Client: How does a nanobody grip a patch of alanines, valines and prolines, with little to hydrogen-bond to except backbone and a few charges at the rim? This one belongs to a GIY-YIG domain-containing protein from Actinomycetes.

Target: MDEARYDVLAAALPVPLLEHRAVCVPLTECTGDDTKVVYVAVTTGGYACYVGQARRGADARGAASRRIGAHRYEPSKAAEWAGYWVLPLPGATRKEVVDDCERTVAAILGVPLRNRRWRSAQRRLYHT

Starting nanobody: EVQLVESGGGLVQAGGSLRLSCVASGINVSKNKMAWYRQPPGNERDWVATIFKEKIYYADSVKGRFTVSRDNAKNTLYLQMNSLEPEDTATYYCWDHKSYIWGQGTLVTVSS

The two are predicted to dock like this:
């Protein structure tokens, strides 16, 4: 992942980003007050290793920071991840469209979708 | 009201070429972020290419074979497809990122 690859991801999404945030954020930092995001976790070498999404209610913020914080309590992920990139989506983006954005990012990066629930993982693997 | 109309699809042999057109109304093709997507039979829609301002982005699978252009006077977006492969068989859709409007699509079939 780098700024040029971020630009490709932003270009491929079916919605405009709220903000062009072509920067890698250290895993220990809380960033943004976004309610809907797609994020890309990277290793120390900058390789994309995980693609995820986060959504909070319309009156809640910090979706990416809270989701990334939750991953830090998983020792294998904490050892693998060095930072993350955020693709902030409009708050009105429907769940189906957020799912499409996540799938598109994962496909472009060649990262298999890993989810926190077995049914989502089965659906993603079946359709990609 | 935004409308997008794709055309130029058809049957072509592998190694052949086609040019797809997307005629837009209700938006300005020269100012909007516009994209091509495709849906292979029985599969999910995949991103092909995007044009925004002066930059054009391509999916790795089509880079070097496909070219996006636009004609601002006709408010039309083009996809020139060269060196077509059977894996390029899909319905091709034009997309406007502001309106979430899909056209009806145009079918491209690449036979071996």
């Amino acid at each position: 992942m780098d700024e040029a690859r971020y630009d490709v991801l932003a270009a491929a999404l079916p919605v405009p980003l709220l903000e062009h945030r072509a920067v890698c954020v250290p895993l220990t930092e809380c960033t943004g007050d976004d309610t809907k995001v797609v994020y890309v976790a990277v290793t120390t070498g900058g390789y994309a290793c995980y693609v995820g999404q986060a959504r909070r209610g319309a009156d809640a913020r910090g979706a990416a920071s809270r989701r990334i914080g939750a991953h830090r309590y998983e020792p294998s992920k904490a050892a693998e991840w060095a930072g993350y990139w955020v693709l902030p989506l409009p708050g009105a983006t429907r769940k189906e469209v957020v799912d499409d954005c996540e799938r598109t990012v994962a496909a472009i990066l060649g990262v298999p979708l890993r989810n926190r629930r077995w049914r989502s993982a089965q659906r993603r693997l079946y359709h990609t | 009201e935004v409308q997008l109309v794709e055309s130029g699809g058809g049957l072509v042999q592998a190694g052949g070429s086609l040019r797809l057109s997307c005629v837009a109304s209700g938006i300005n093709v020269s100012k909007n972020k516009m994209a091509w997507y495709r849906q292979p039979p029985g599969n999910e829609r995949d991103w092909v290419a995007t044009i925004f301002k002066e930059k054009i982005y391509y999916a790795d699978s089509v880079k070097g074979r496909f070219t996006v252009s636009r004609d601002n006077a006709k408010n039309t977006l083009y996809l020139q497809m060269n060196s077509l492969e059977p894996e390029d068989t899909a319905t091709y859709y034009c997309w406007d990122h502001k309106s979430y409007i899909w056209g009806q699509g145009t079918l491209v079939t690449v036979s071996s």

Consultant: All structures and binding effects here are modelled estimates, untested by experiment. Numbering is sequential along each chain, with no antibody scheme. Mutations are always in the nanobody, and the starting sequence is our initial working design.

Client: K33 in CDR1 hydrogen-bonds to target A10's backbone and touches A11. H97 in CDR3 bonds to target L13's backbone and touches P14 and V15. I claim K33→Y with H97→L binds better. Agree?

Consultant: Disagree; it is predicted to bind worse. No reliable pose emerges, so the new contacts are unknown. Losing two backbone hydrogen bonds may be responsible.

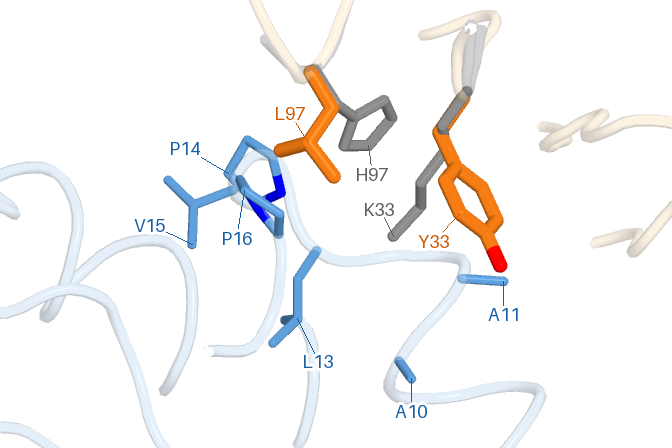
K33→Y and H97→L overlaid on the working pose near target A10, A11 and L13 to P16, with old side chains gray, new ones orange and target residues blue. Dashes in these pictures mark polar contacts in a single prediction; some don't hold up in repeat predictions, and the text doesn't count them.

Client: Y57 in CDR2 rests against target D7, V8 and A11. Does Y57→P with K33→F cost us anything?

Consultant: Yes, predicted binding is lost to a degree, and placement is uncertain. Phenylalanine cannot donate lysine's hydrogen bond, and proline may distort CDR2.

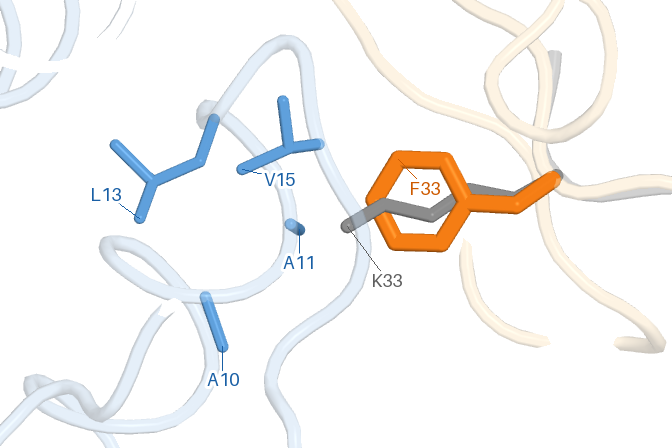
K33→F overlaid near target A10, A11, L13 and V15.

Client: Y100 in CDR3 leans on target V15. Characterise Y57→E with Y100→V.

Consultant: Very unfavourable: modelled binding suffers badly, without a dependable pose. Glutamate would replace a ring with negative charge beside target D7, a possible repulsion.

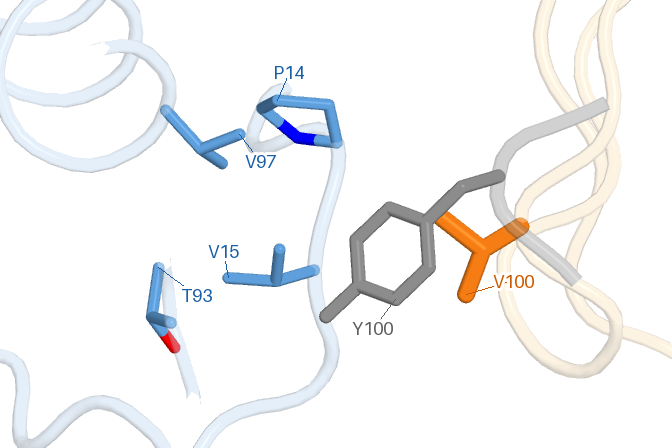
Y100→V overlaid near target P14 and V15.

Client: Could Y57→G with Y100→F, at those same contacts, boost binding?

Consultant: No, predicted binding drops sharply, and the docking is unresolved. Phenylalanine keeps a ring at 100, so I suspect glycine, which leaves nothing to cover the target helix.

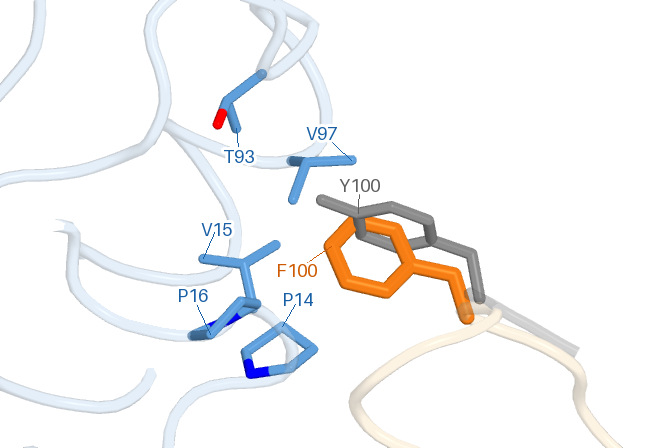
Y100→F overlaid near target P14, V15 and P16.

Client: Return to the two residues bonding target A10 and L13. How does affinity change with K33→W and H97→I?

Consultant: Predicted affinity falls, with no trustworthy pose. Again, greasier side chains may be poor substitutes where target backbone needs a polar partner.

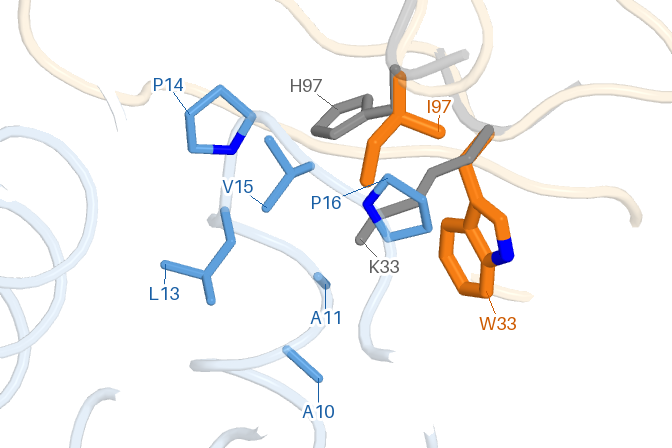
K33→W and H97→I overlaid near target A10, A11, L13 and P14.

Client: Take the tyrosines on target D7 and V15 again. My claim is that Y57→K with Y100→V binds better.

Consultant: I disagree; the prediction is far worse, and no pose is convincing. Both charges now fare badly at 57 alongside the same valine, so repulsion alone is an unlikely explanation.

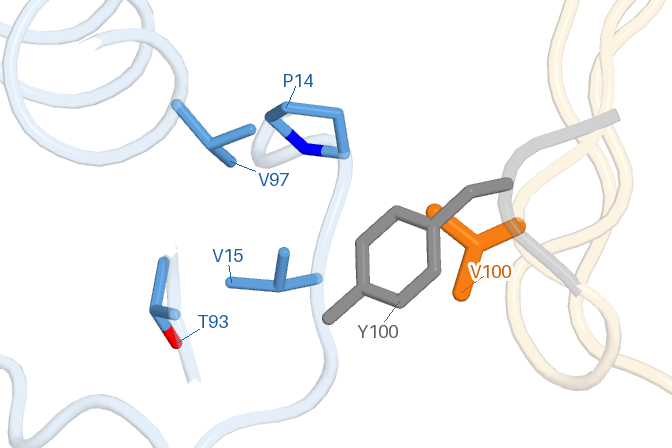
Y100→V overlaid beside target P14 and V15.

Client: Is there a price for replacing those tyrosines through Y57→W and Y100→R?

Consultant: Yes, a large predicted loss, with the complex poorly defined. Tryptophan may not fit where tyrosine lay, though arginine could also be responsible.

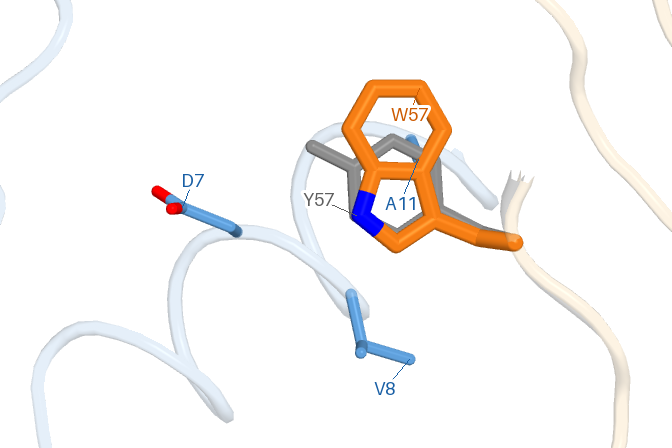
Y57→W overlaid near target D7, V8 and A11.

Client: V29 in CDR1 has no regular target contact, while Y100 touches target V15. What is the effect of V29→I with Y100→I?

Consultant: Favourable: computed binding improves, and this becomes the working design. Neither isoleucine contacts the target consistently, so contacts don't explain the gain. Tyrosine 100 does appear dispensable, which casts more suspicion on the earlier changes at 57.

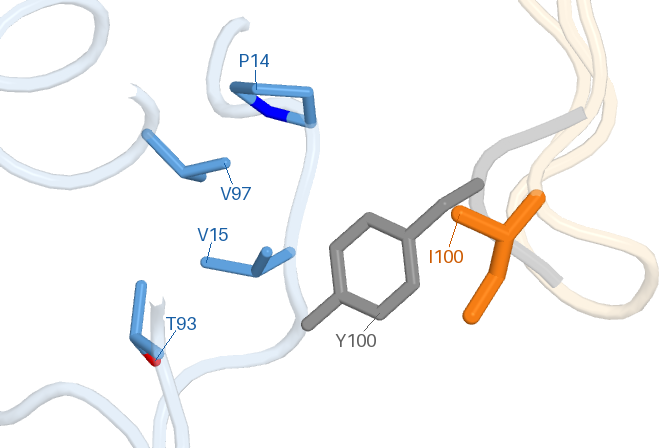
Y100→I near target P14 and V15.

Client: T50 in CDR2 touches target A11 and hydrogen-bonds to its backbone, with Y57 on the same alanine. Could T50→A with Y57→K strengthen binding?

Consultant: No, it is predicted to weaken binding greatly, and the nanobody finds no clear position. Removing both hydroxyl and ring plausibly undoes the hold on target A11.

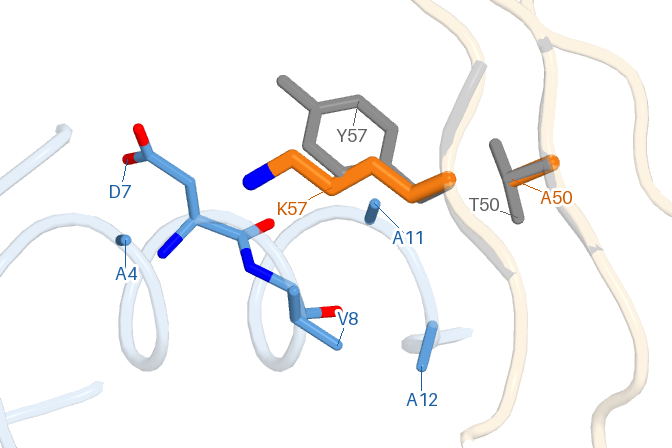
T50→A and Y57→K overlaid near target D7, V8, A11 and A12.

Client: Describe the affinity with T50→D and Y57→K, at that same alanine.

Consultant: Predicted affinity plunges, leaving the pose in doubt. Charged aspartate cannot donate a hydrogen bond to a backbone carbonyl, and would be costly to bury.

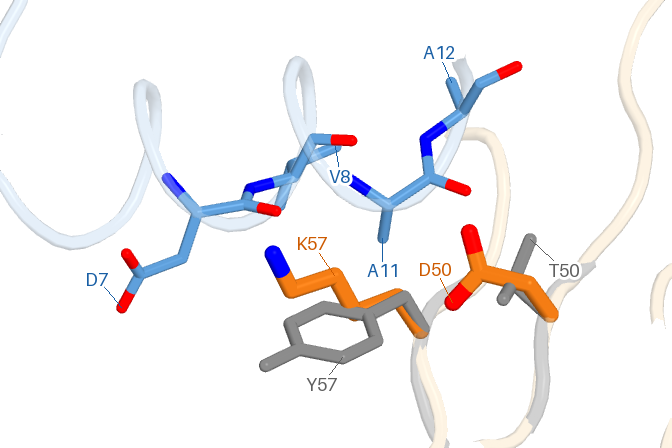
T50→D and Y57→K overlaid near target V8, A11 and A12.

Client: K33 now bonds to the backbone of both target A10 and L13, and Y57 still covers the helix. K33→V with Y57→N is a better binder: agree or disagree?

Consultant: Disagree; it models as far worse, with no credible pose. Valine lacks lysine's reach and amine, while asparagine offers little packing surface.

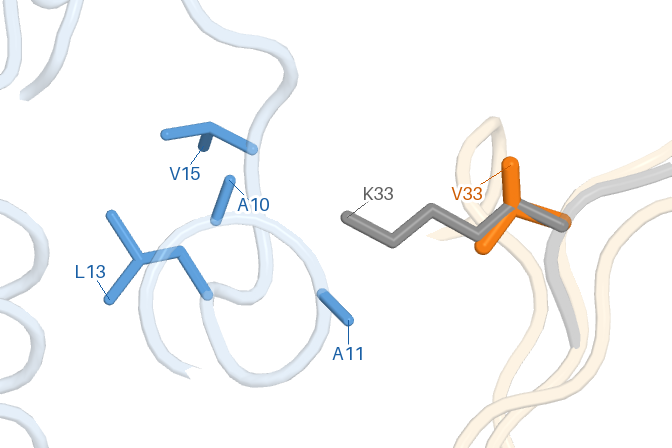
K33→V overlaid near target A10, A11 and L13.

Client: Do T50→S and Y57→F, around target A11, cost anything?

Consultant: Yes, predicted binding drops steeply and the pose is unreliable. Only a methyl and a hydroxyl are removed, suggesting a demanding fit, though either could be the cause.

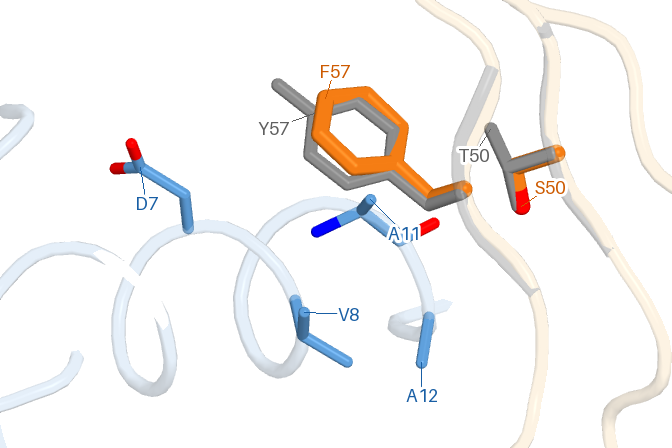
T50→S and Y57→F overlaid near target D7, V8 and A11.

Client: Characterise T50→W with Y57→A, on the same stretch of helix.

Consultant: Strongly unfavourable in the prediction, without a settled pose. Moving the bulk from 57 to 50 may crowd target A11 while uncovering V8.

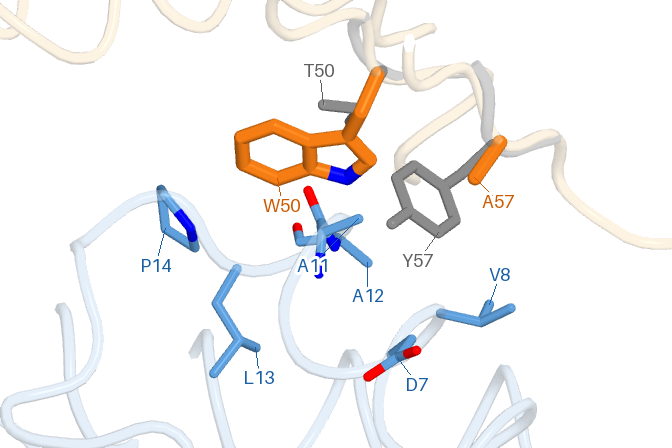
T50→W and Y57→A overlaid near target V8, A11 and A12.

Client: Could T50→I with Y57→W improve the grip there?

Consultant: No, modelled binding is much weaker and placement unclear. Isoleucine keeps threonine's branching without its hydroxyl, and extra hydrophobic bulk seemingly cannot compensate.

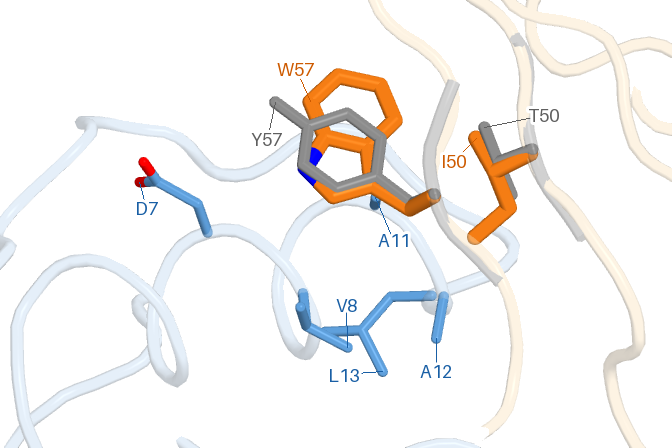
T50→I and Y57→W overlaid near target D7, V8 and A11.

Client: In the working design, neither H97 nor I100 holds a lasting target contact. What happens to affinity with H97→S and I100→D?

Consultant: Predicted affinity rises, and we carry both forward. Serine makes no consistent contact, aspartate only grazes target P14, and nanobody R45 loses its backbone hydrogen bond to target R103. Those contacts don't explain the gain; perhaps polar residues suit exposed CDR3 positions.

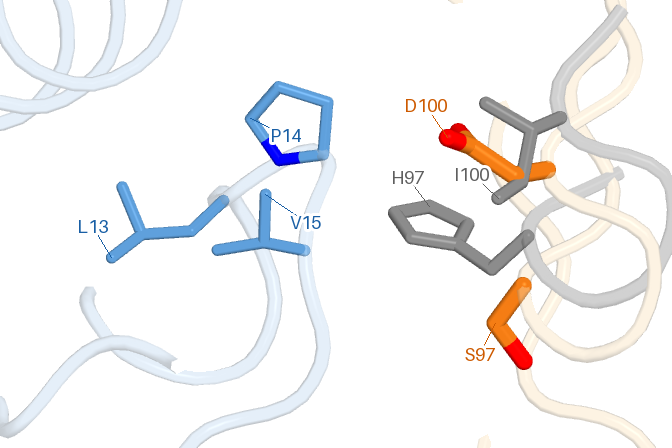
H97→S and I100→D near target L13, P14 and V15.

Client: K33 still bonds to target A10 and L13, and Y57 lies on D7, V8 and A11. I claim K33→I with Y57→H binds better.

Consultant: Disagree; it is expected to bind far worse, and no pose stands out. Isoleucine forfeits the amine's bonds, and histidine's smaller ring may cover less helix.

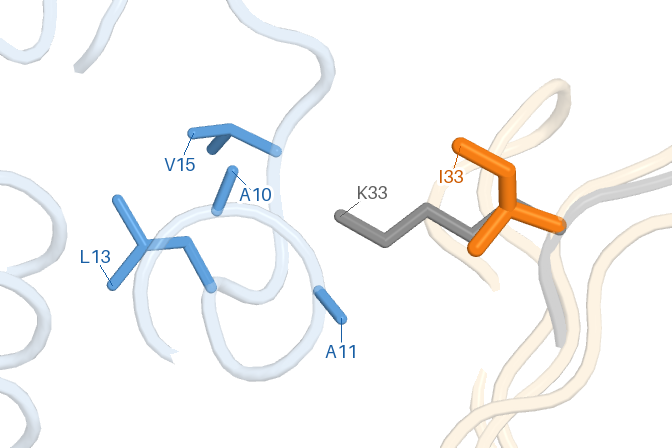
K33→I overlaid near target A10, A11, L13 and V15.

Client: N32 in CDR1 and I56 in CDR2 make no persistent target contact. Do N32→D and I56→L cost us anything?

Consultant: No cost; predicted binding roughly holds. Neither replacement engages the target, which probably explains the tolerance. The working design stays as it is.

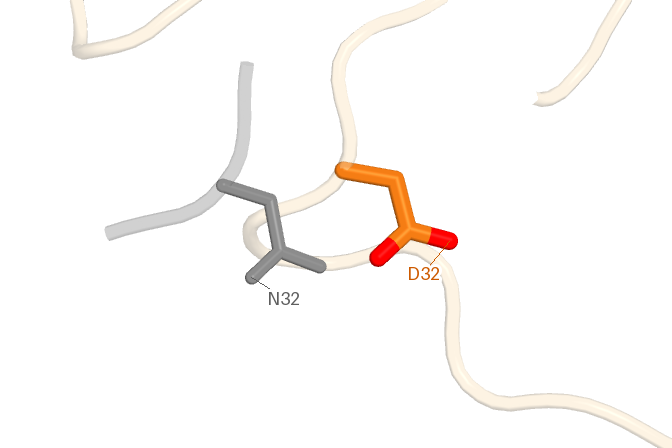
N32→D, with no target residue close enough to draw.

Client: K31 in CDR1 also lacks a stable target contact. Characterise K31→T with N32→S.

Consultant: Very unfavourable: computed binding suffers heavily and the pose becomes uncertain. No lost direct contact explains it. These residues might shape the loop that presents K33.

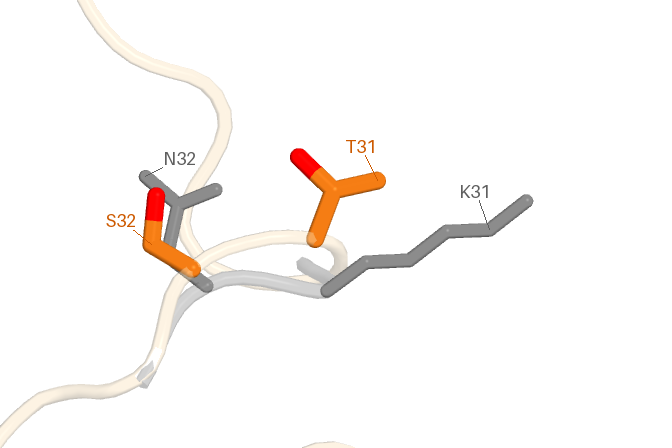
K31→T and N32→S, with no target residue close enough to draw.

Client: F52 in CDR2, like N32, has no sustained target contact. Could N32→D with F52→L boost binding?

Consultant: Yes, it is predicted to, and both are kept. Leucine packs against target L17, while aspartate stays off the target. Nanobody R45 regains its backbone bond to target R103, despite their like charges, and forms a salt bridge with target D100. Since N32→D changed little alongside I56→L, leucine 52 is the likelier contributor, although it is never tested alone.

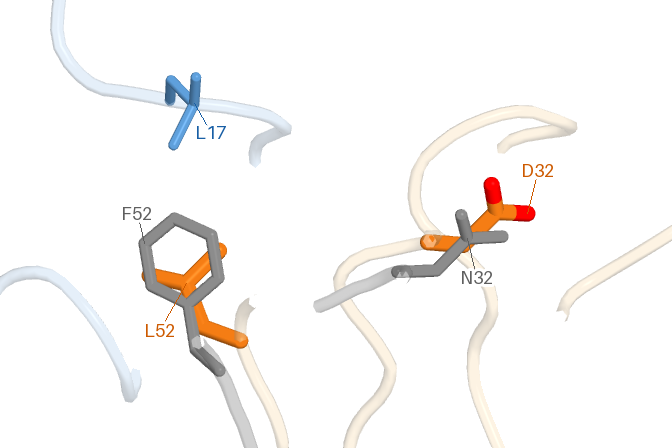
F52→L and N32→D, with target L17.

Client: Which design is best overall?

Consultant: That one, carrying V29→I, N32→D, F52→L, H97→S and Y100→D. It is predicted to bind far better than the start, with a moderately confident interface.

Final nanobody: EVQLVESGGGLVQAGGSLRLSCVASGINISKDKMAWYRQPPGNERDWVATILKEKIYYADSVKGRFTVSRDNAKNTLYLQMNSLEPEDTATYYCWDSKSDIWGQGTLVTVSS

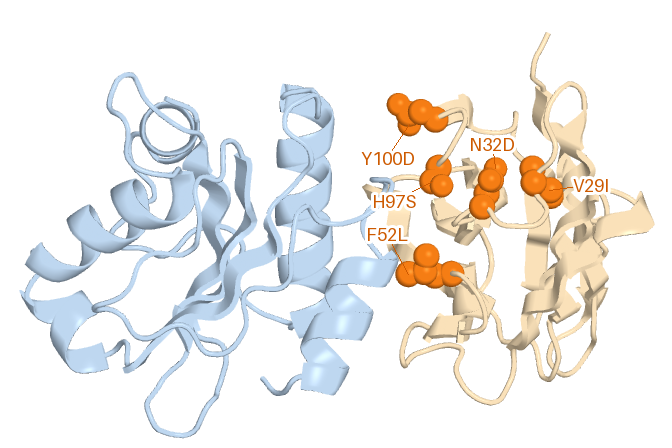
The final complex, with the target pale blue, the nanobody pale orange and side chains differing from the start as orange spheres.

Client: So what does this target want?

Consultant: The predictions favor polar side chains that reach its backbone, surrounded by close hydrophobic packing. Nanobody K33 bonds to target A10, L13 and V15, T50 to target A11, and Y37 to target A12. Nanobody Y57 covers target D7, V8 and A11, and leucine suits position 52, against target L17.

The nanobody's W47 packs on target V8, A12 and I108, its W95 and W102 meet target P14, and its S97 touches target P16. At the rim, its E44 and R45 pair with target R103 and D100 respectively. Of these, only position 97 is varied, so the rest are supported by contacts alone.

The models favor keeping lysine 33, threonine 50 and tyrosine 57: every mutant altering any of them is predicted to fare worse, though always with two mutations at once. Small polar residues are acceptable at nanobody positions 97 and 100. Avoid trading backbone hydrogen bonds for hydrophobic bulk, and don't assume that residues without contacts, such as the nanobody's 31 and 32, can be changed freely.